A tryptophan in a surface loop is the landmark of this site on a bacterial protein-tyrosine-phosphatase. Around it lie a histidine, a leucine, several tyrosines, an arginine and an aspartate, and the binder facing them is a helical miniprotein of 91 residues.

Target sequence: MSYRILFVCLGNICRSPSAEGVTRVLAQQRGLKGLQFDSAGTGAWHVGEPPYAAMQATALARGYDLSDLRARQVTTEDFDRFDLIVAMDGDNLRDLKGMRPASARAALHLFTHYAPDTTDVGPDHVPDPYYTRDFDGTLDLIESCANGLIDQL

Starting binder: QDLFSDENSIKRLLKIAKIKDNEEHDKEILKMLNEYIKDQGIEVTEENKDEVMNRVMKFFDKRNEPLLDTVSPKELQKLMRTHKVIRKAFQ

Modelled complex:
């Protein structure tokens, strides 16, 4: 049986491709089978682009190779193709809720929903490192949320 | 003169990012946006507004990017605000 997870941010060049790459590697390291991962953006202006160079470099230094990923826009069909759709922030979540078909099967949650309880003072969303310029801090949070997500699988 | 050359657009965006008042900042972004649309000969309709927004977002992102590592934290917040102003304009 396959369980399919889609990570969604705005541009699909920083946060969601990192969430995809990190979660895939961490799940493989735990020996988990039957998981499929993808990522997409709510916006379309980066479609076809690889992940942002600084994000790729930061991820690669930790063993996450994002180089084969290309940005795409989320579609209503994704709500049938995936079992879980994970939003990086509240704006992403609102956009996804607005496009969700009434018949959709996919569960929809913020990524930080999966953060361990020990992060009570942590952020309630994944900040956009394209603007914060904090690629390492964002990746730390992504790793934490990915581990929490995998713990619940 | 090409008002929307890379150099002129980057200089203009930096100048706007230095505006402290948010209402004044947003007005200048909308002015620049409307001038760009006119310069490109674009008529915005319900049918093309998503395509136009994507084209505008691409234009502004390309010209904001050289600034992201050189501006102050306050100016960086204004560059983030620019992105939100443009998205709202097409809603």
């Amino acid at each position: 049986m396959s369980y399919r997870i889609l990570f969604v941010c705005l541009g699909n060049i920083c946060r969601s491709p990192s969430a995809e790459g990190v979660t895939r590697v961490l799940a493989q390291q735990r020996g988990l089978k039957g998981l499929q991962f993808d990522s997409a953006g709510t916006g379309a202006w980066h479609v076809g682009e690889p992940p942002y160079a600084a994000m790729q470099a930061t991820a690669l230094a930790r063993g996450y190779d994002l180089s084969d990923l290309r940005a795409r826009q989320v579609t209503t069909e994704d709500f049938d193709r995936f079992d879980l759709i994970v939003a990086m922030d509240g704006d992403n979540l609102r956009d996804l809720k607005g496009m969700r078909p009434a018949s959709a099967r996919a569960a929809l949650h913020l990524f930080t929903h999966y953060a361990p309880d020990t992060t009570d003072v942590g952020p309630d969303h994944v900040p956009d490192p394209y603007y914060t310029r904090d690629f390492d801090g964002t990746l730390d949070l992504i790793e934490s949320c990915a581990n929490g997500l995998i713990d619940q699988l | 003169q090409d008002l929307f050359s890379d150099e002129n657009s980057i200089k203009r965006l930096l100048k706007i990012a230095k505006i402290k008042d948010n209402e004044e900042h947003d007005k200048e972004i909308l002015k620049m946006l409307n001038e760009y649309i006119k310069d490109q000969g674009i008529e915005v309709t319900e049918e093309n507004k998503d395509e136009v927004m994507n084209r505008v977002m691409k234009f502004f992102d390309k010209r904001n990017e050289p600034l992201l590592d050189t501006v102050s934290p306050k100016e960086l917040q204004k560059l983030m605000r620019t992105h939100k102003v443009i998205r709202k304009a097409f809603q």

Every structure and outcome here is a computed prediction, not a measurement.

At the start, binder helix 3 lays Asn54 and Met57 against target Trp45. Further along it, Asp61 hydrogen-bonds to target Trp45 and His46, and Glu65 to target Tyr52. Helix 4 brings Met80, His83 and Arg87 to a patch formed by target Leu10, Trp45 and Tyr131. Each variant is built on the best design so far, the baseline, and compared with it.

The first mutation is leucine 68 to phenylalanine, in helix 3, where the leucine nestles against target Tyr130, Tyr131 and Arg133. The model estimates that this diminishes binding, so leucine stays. The ring meets the same residues, and binder Lys58 gains a salt bridge to target Glu49. The contacts don't explain the loss, though a bulky, flat ring may fit less comfortably.

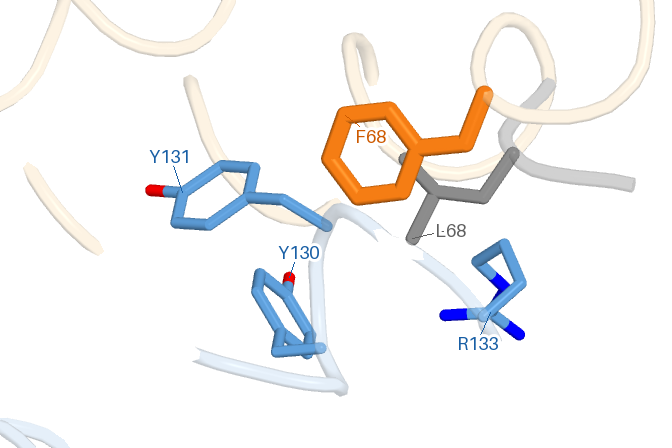
Leucine 68 to phenylalanine, with the old side chain in gray, the new one in orange, and target Tyr130, Tyr131 and Arg133 in blue. These views use one predicted model apiece and draw its polar contacts as dashes; the discussion ignores those that don't recur across predictions.

Glutamate 65 to arginine comes together with leucine 68 to lysine, replacing the helix 3 partners of target Tyr52 and of the target's Tyr130, Tyr131 and Arg133 cluster. The pair seems to diminish predicted affinity severely and is dropped. The binder can no longer be placed with confidence. Added positive charge near target Arg133 is a plausible cause, but neither mutation can be blamed individually.

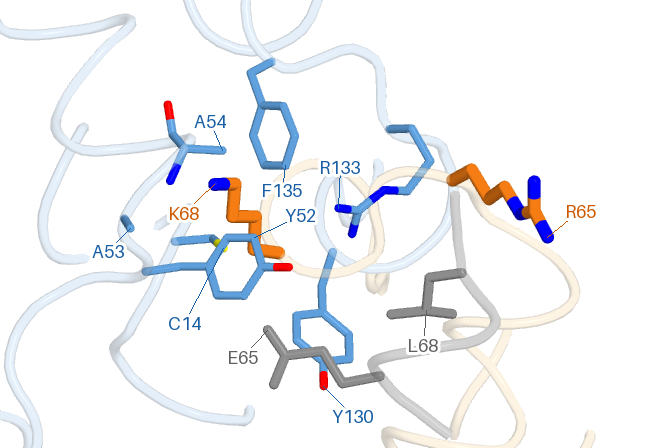
Glutamate 65 to arginine and leucine 68 to lysine, laid onto the earlier pose, near target Tyr52, Tyr130 and Arg133.

Aspartate 69 to alanine alters the loop after helix 3, where the aspartate forms a salt bridge with target Arg133. Following this mutation, the target is expected to be bound worse than by the baseline, so aspartate stays. Alanine makes no lasting contact, and binder His83 comes off target Trp45. The missing charge pair is the likeliest reason.

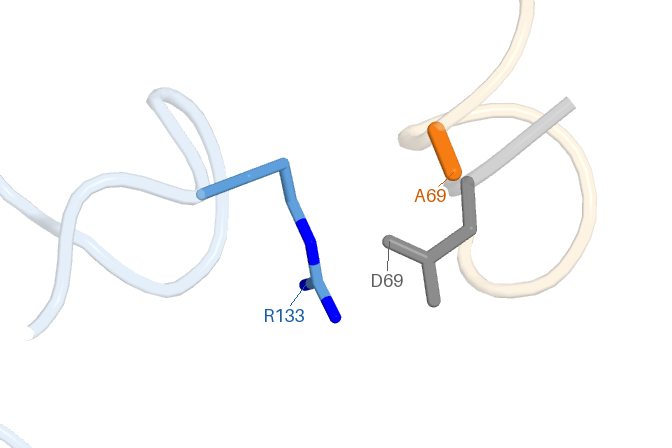
Aspartate 69 to alanine, beside target Arg133.

In helix 4, leucine 76 to arginine replaces a side chain that only grazes target Tyr131 and Arg133. The model estimates that this boosts binding, and the variant becomes the baseline. The arginine hydrogen-bonds to the backbone of target Tyr131 and lies against target Arg133. Its length probably lets it reach a backbone carbonyl, a gain that apparently outweighs having a like charge alongside.

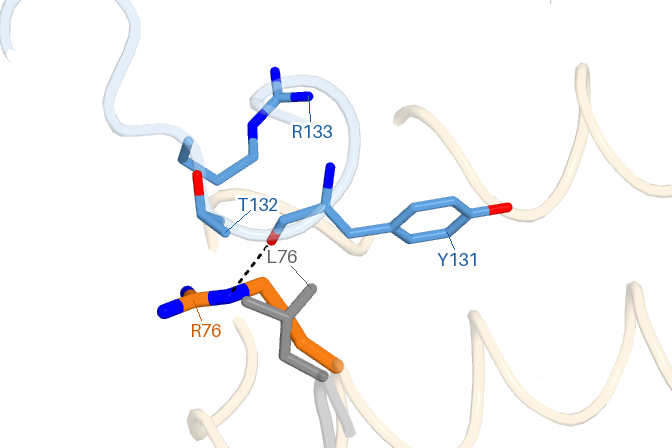
Leucine 76 to arginine, with target Tyr131, Thr132 and Arg133.

Aspartate 69 to tyrosine puts an aromatic ring in place of the loop's charge partner for target Arg133. This seems to cut predicted affinity sharply, and the baseline stands. No reliable pose emerges. Both alanine and tyrosine give up the charge, and tyrosine's bulk may add a further penalty.

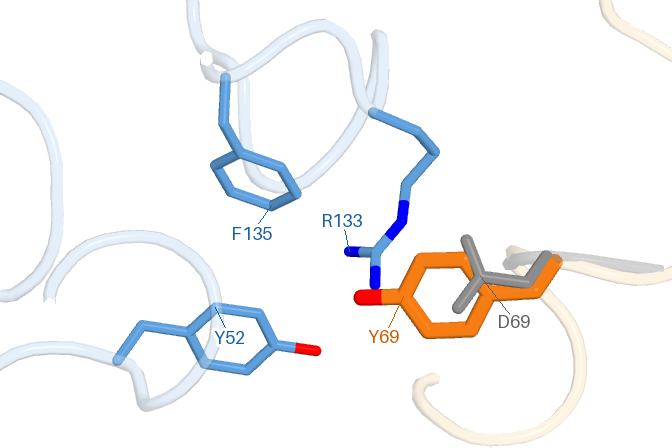
Aspartate 69 to tyrosine, laid onto the earlier pose, with target Tyr52, Arg133 and Phe135.

Leucine 68 to glutamine makes a polar residue of the one resting on target Tyr130, Tyr131 and Arg133. With this change, the target is predicted to be bound less well, so it is set aside. Glutamine keeps only the contact with target Arg133, suggesting that an amide suits the tyrosine rings less well than a hydrocarbon does.

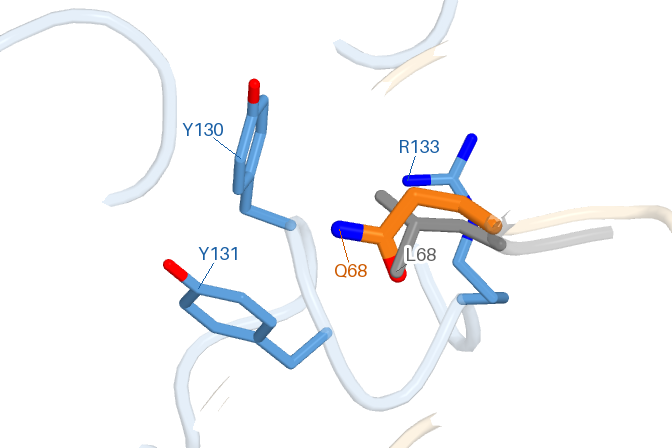
Leucine 68 to glutamine, with target Tyr130, Tyr131 and Arg133.

Lysine 58 to arginine changes a helix 3 residue that leans on target Trp45. By the model's estimate, binding is about the same, and lysine is retained. Arginine leans on the same indole, and either long, positive side chain presumably serves.

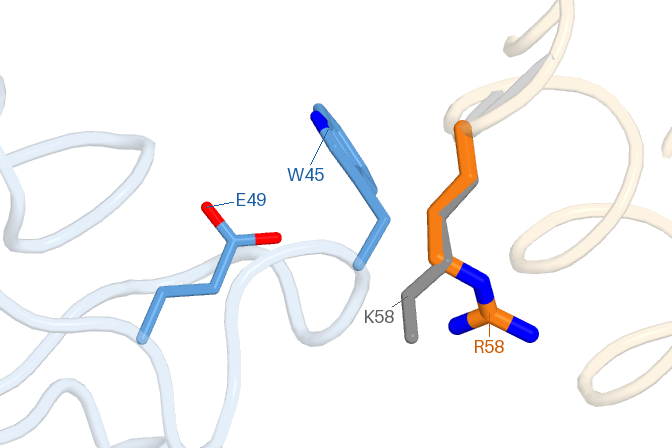
Lysine 58 to arginine, with target Trp45 and Glu49.

The next variant combines aspartate 50 to asparagine, in helix 3, with isoleucine 86 to methionine, in helix 4. Neither original residue has a stable contact with the target. Together they seem to enhance predicted affinity, and both enter the baseline. The new side chains make no stable contact either, and binder Arg87 loses a salt bridge to target Asp95. The contacts don't account for the gain, nor can it be assigned to one mutation.

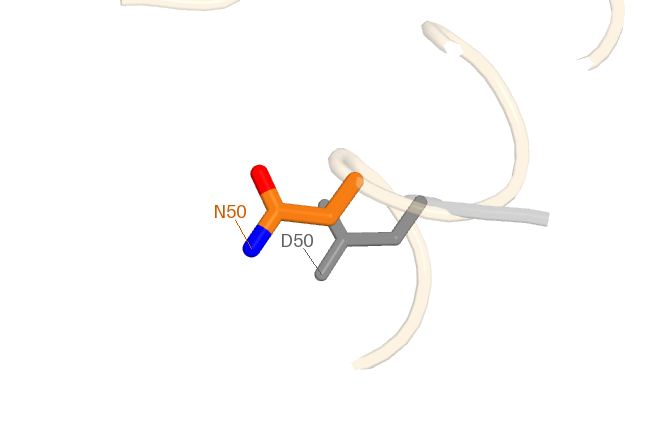
Aspartate 50 to asparagine, with no target residue near enough to draw.

Lysine 84 to tyrosine replaces the helix 4 residue that forms a salt bridge with target Asp91. Following the swap, the target is expected to be bound about as well as by the baseline, which keeps its lysine. The tyrosine merely brushes target Asp91, while binder Asp61 gains a hydrogen bond to target Trp45 and loses its packing against target Tyr130. Either the salt bridge is worth little or the rearrangement offsets its loss.

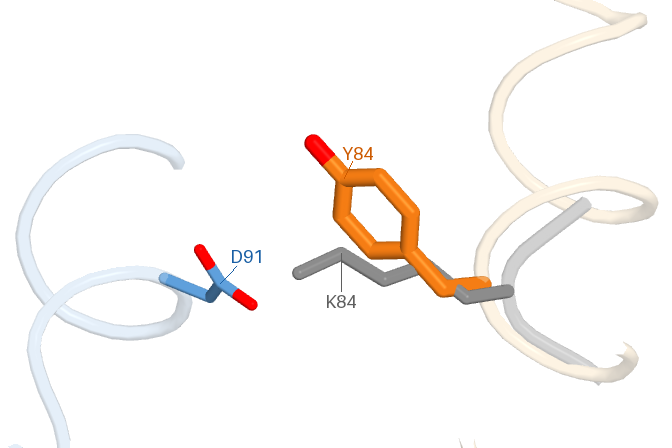
Lysine 84 to tyrosine, beside target Asp91.

Back in helix 3, asparagine 64 to glutamate changes a residue that just reaches target Tyr131. The model estimates stronger binding, and the mutation is carried forward. Glutamate both packs against that tyrosine and hydrogen-bonds to it. The extra methylene probably supplies the reach, and a carboxylate is a good acceptor for a phenolic hydroxyl.

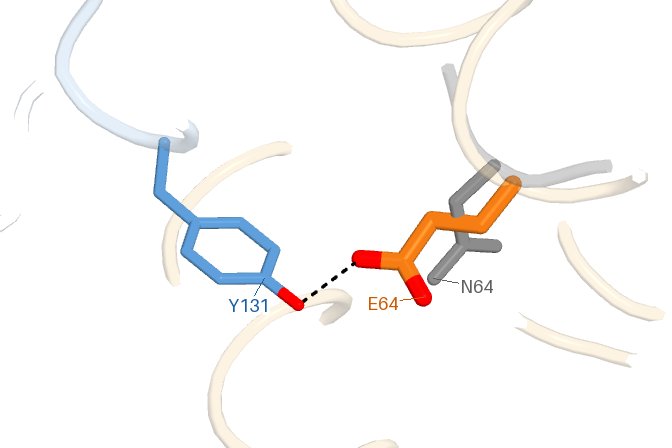
Asparagine 64 to glutamate, beside target Tyr131.

Leucine 68 to phenylalanine now recurs on the updated baseline, where the leucine still sits against target Tyr130, Tyr131 and Arg133. It seems to lower predicted affinity and is not kept. The ring holds those contacts and binder His83 picks up target Leu10, but binder Glu64 loses both its hydrogen bond and its packing with target Tyr131. A ring too large for this spot would fit both phenylalanine results.

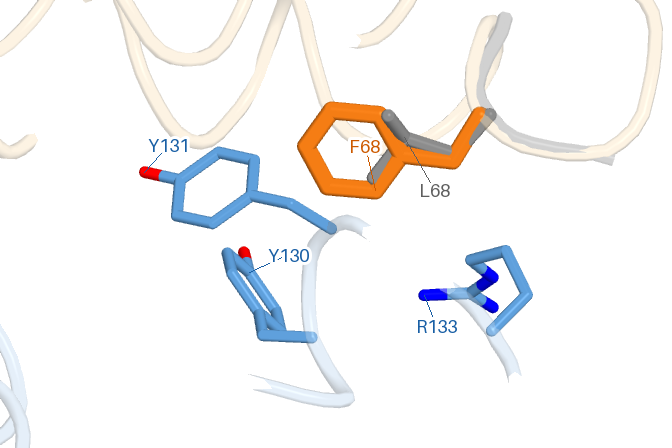
Leucine 68 to phenylalanine, amid target Tyr130, Tyr131 and Arg133.

Glutamate 23 to aspartate shortens a helix 2 residue with no persistent target contact. After this mutation, the target is predicted to be bound about as well as before, and the baseline is unchanged. Aspartate also stays clear of the target and keeps the charge, so there is probably little for the interface to notice.

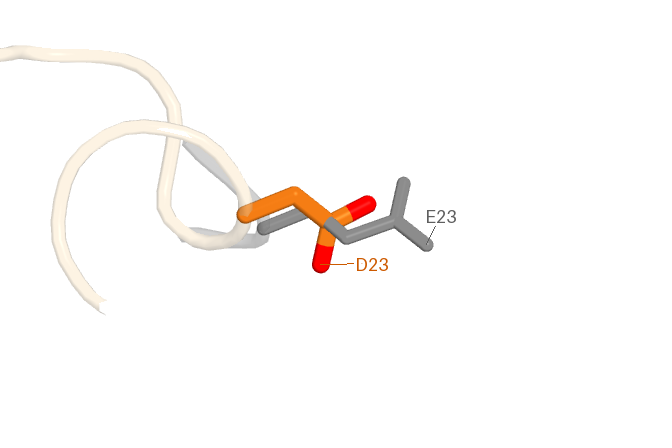
Glutamate 23 to aspartate, with no target residue within drawing range.

Leucine 79 to glutamate introduces an acid in helix 4, where the leucine lightly touches target Tyr131. The model estimates that binding weakens, so leucine stays. Glutamate actually makes fuller contact with that tyrosine, but it may pay for shedding water without finding a charge partner, or the leucine may help support the binder's own fold.

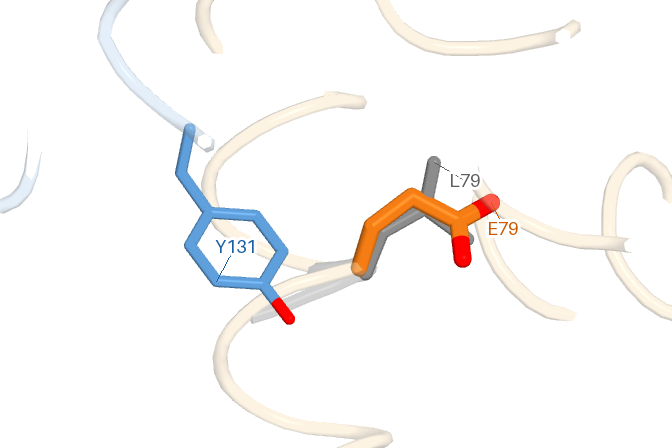
Leucine 79 to glutamate, beside target Tyr131.

Asparagine 22 to aspartate adds a charge at a helix 2 position that doesn't engage the target. This seems to leave predicted affinity intact, and it is not adopted. The aspartate finds no target partner either, and is presumably too remote to matter.

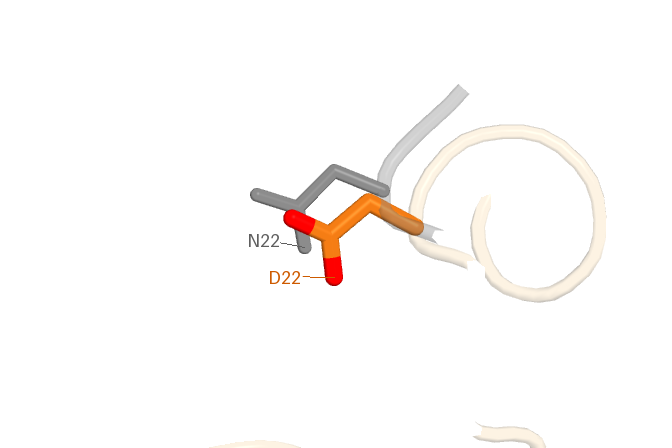
Asparagine 22 to aspartate, with no target residue close enough to show.

Leucine 79 to glycine is paired with lysine 84 to arginine, both in helix 4. The leucine skims target Tyr131, and the lysine pairs with target Asp91. Following these mutations, the target is expected to be bound worse than by the baseline, and neither is kept. Glycine still skims the tyrosine and arginine preserves the salt bridge. Binder His83 gains a hydrogen bond to target Tyr131, and binder Arg87 a salt bridge to target Asp95, but binder Glu64 loses its hold on that tyrosine. Glycine may loosen the helix, in keeping with a structural role for the leucine, though the two mutations aren't separated here.

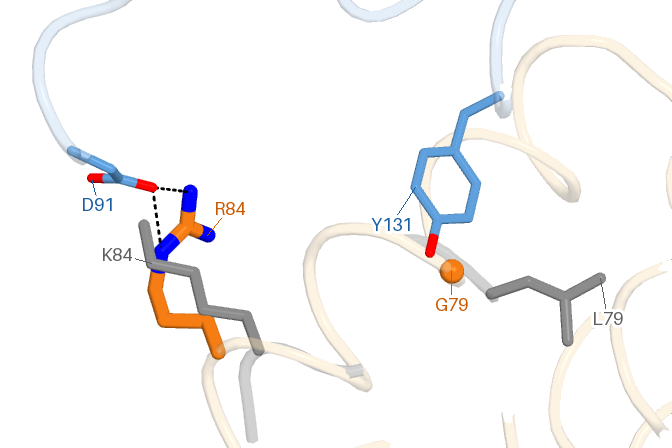
Leucine 79 to glycine and lysine 84 to arginine, with target Asp91 and Tyr131.

Alanine 89 to glycine removes a methyl group near the end of helix 4 that has no regular contact with the target. The model estimates essentially no change in binding, and alanine remains. Glycine makes no such contact either, and flexibility so near the terminus probably costs little.

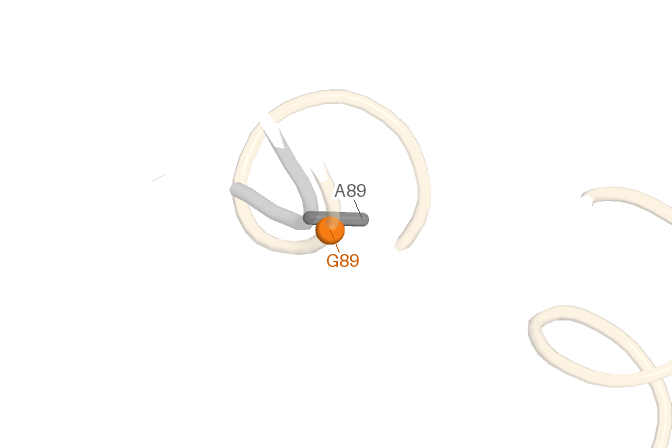
Alanine 89 to glycine, with no target residue near enough to appear.

Aspartate 61 to methionine, in helix 3, comes with arginine 76 to tyrosine, in helix 4. In this baseline the aspartate hydrogen-bonds to target Tyr130, while the arginine bonds to the backbone of target Tyr131 and rests on target Arg133. The pair seems to diminish predicted affinity greatly and is discarded. The model cannot settle on a trustworthy pose. Losing both polar anchors could explain this, but their shares are unknown.

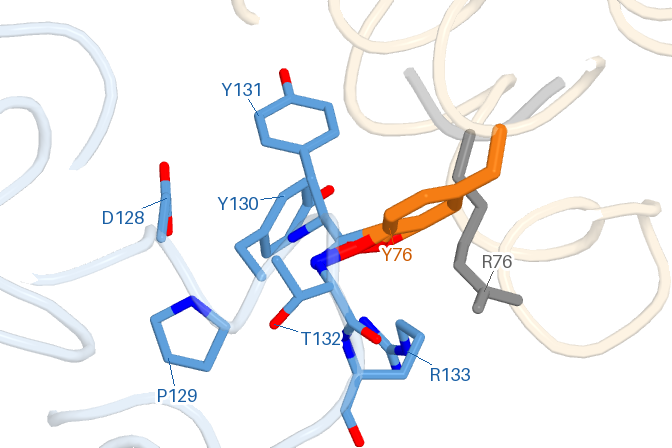
Arginine 76 to tyrosine, with the target stretch from Asp128 to Arg133.

The best design overall carries aspartate 50 to asparagine, asparagine 64 to glutamate, leucine 76 to arginine and isoleucine 86 to methionine. It is predicted to bind far better than the start, with a confidently modelled interface.

Final binder: QDLFSDENSIKRLLKIAKIKDNEEHDKEILKMLNEYIKDQGIEVTEENKNEVMNRVMKFFDKREEPLLDTVSPKERQKLMRTHKVMRKAFQ

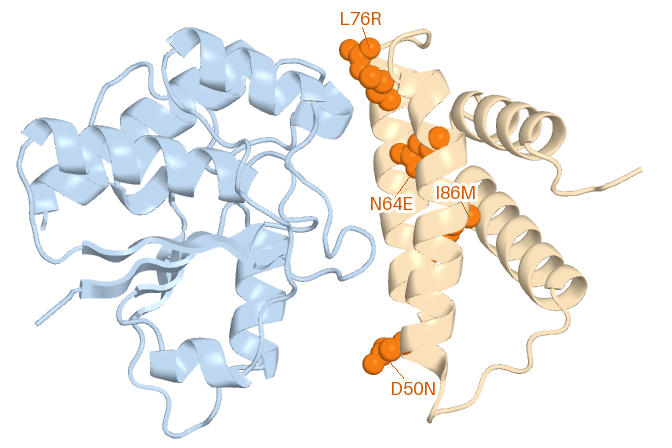
The whole final complex, with the target in pale blue, the binder in pale orange, and side chains that differ from the start as orange spheres.

The predictions favor a binder that surrounds target Tyr131 and Arg133. That means leucine at binder position 68, aspartate at 69 for the salt bridge, glutamate at 64 to hydrogen-bond to the tyrosine, and arginine at 76 to reach its backbone. Binder Met57, Met80, His83 and Arg87 cover the target's Leu10, Trp45 and Tyr131 patch, though none is varied here. Binder Asp61 and Glu65 hydrogen-bond to target Tyr130 and Tyr52 respectively and look worth keeping, although each is changed only in a pair. Binder Asn50 and Met86 are favored together for reasons the contacts don't reveal, while positions 22, 23, 58, 84 and 89 tolerate the single substitutions tried. The predictions argue against phenylalanine or a polar side chain at 68, removing the acid at 69, and trading leucine 79 for glutamate or, less certainly, glycine.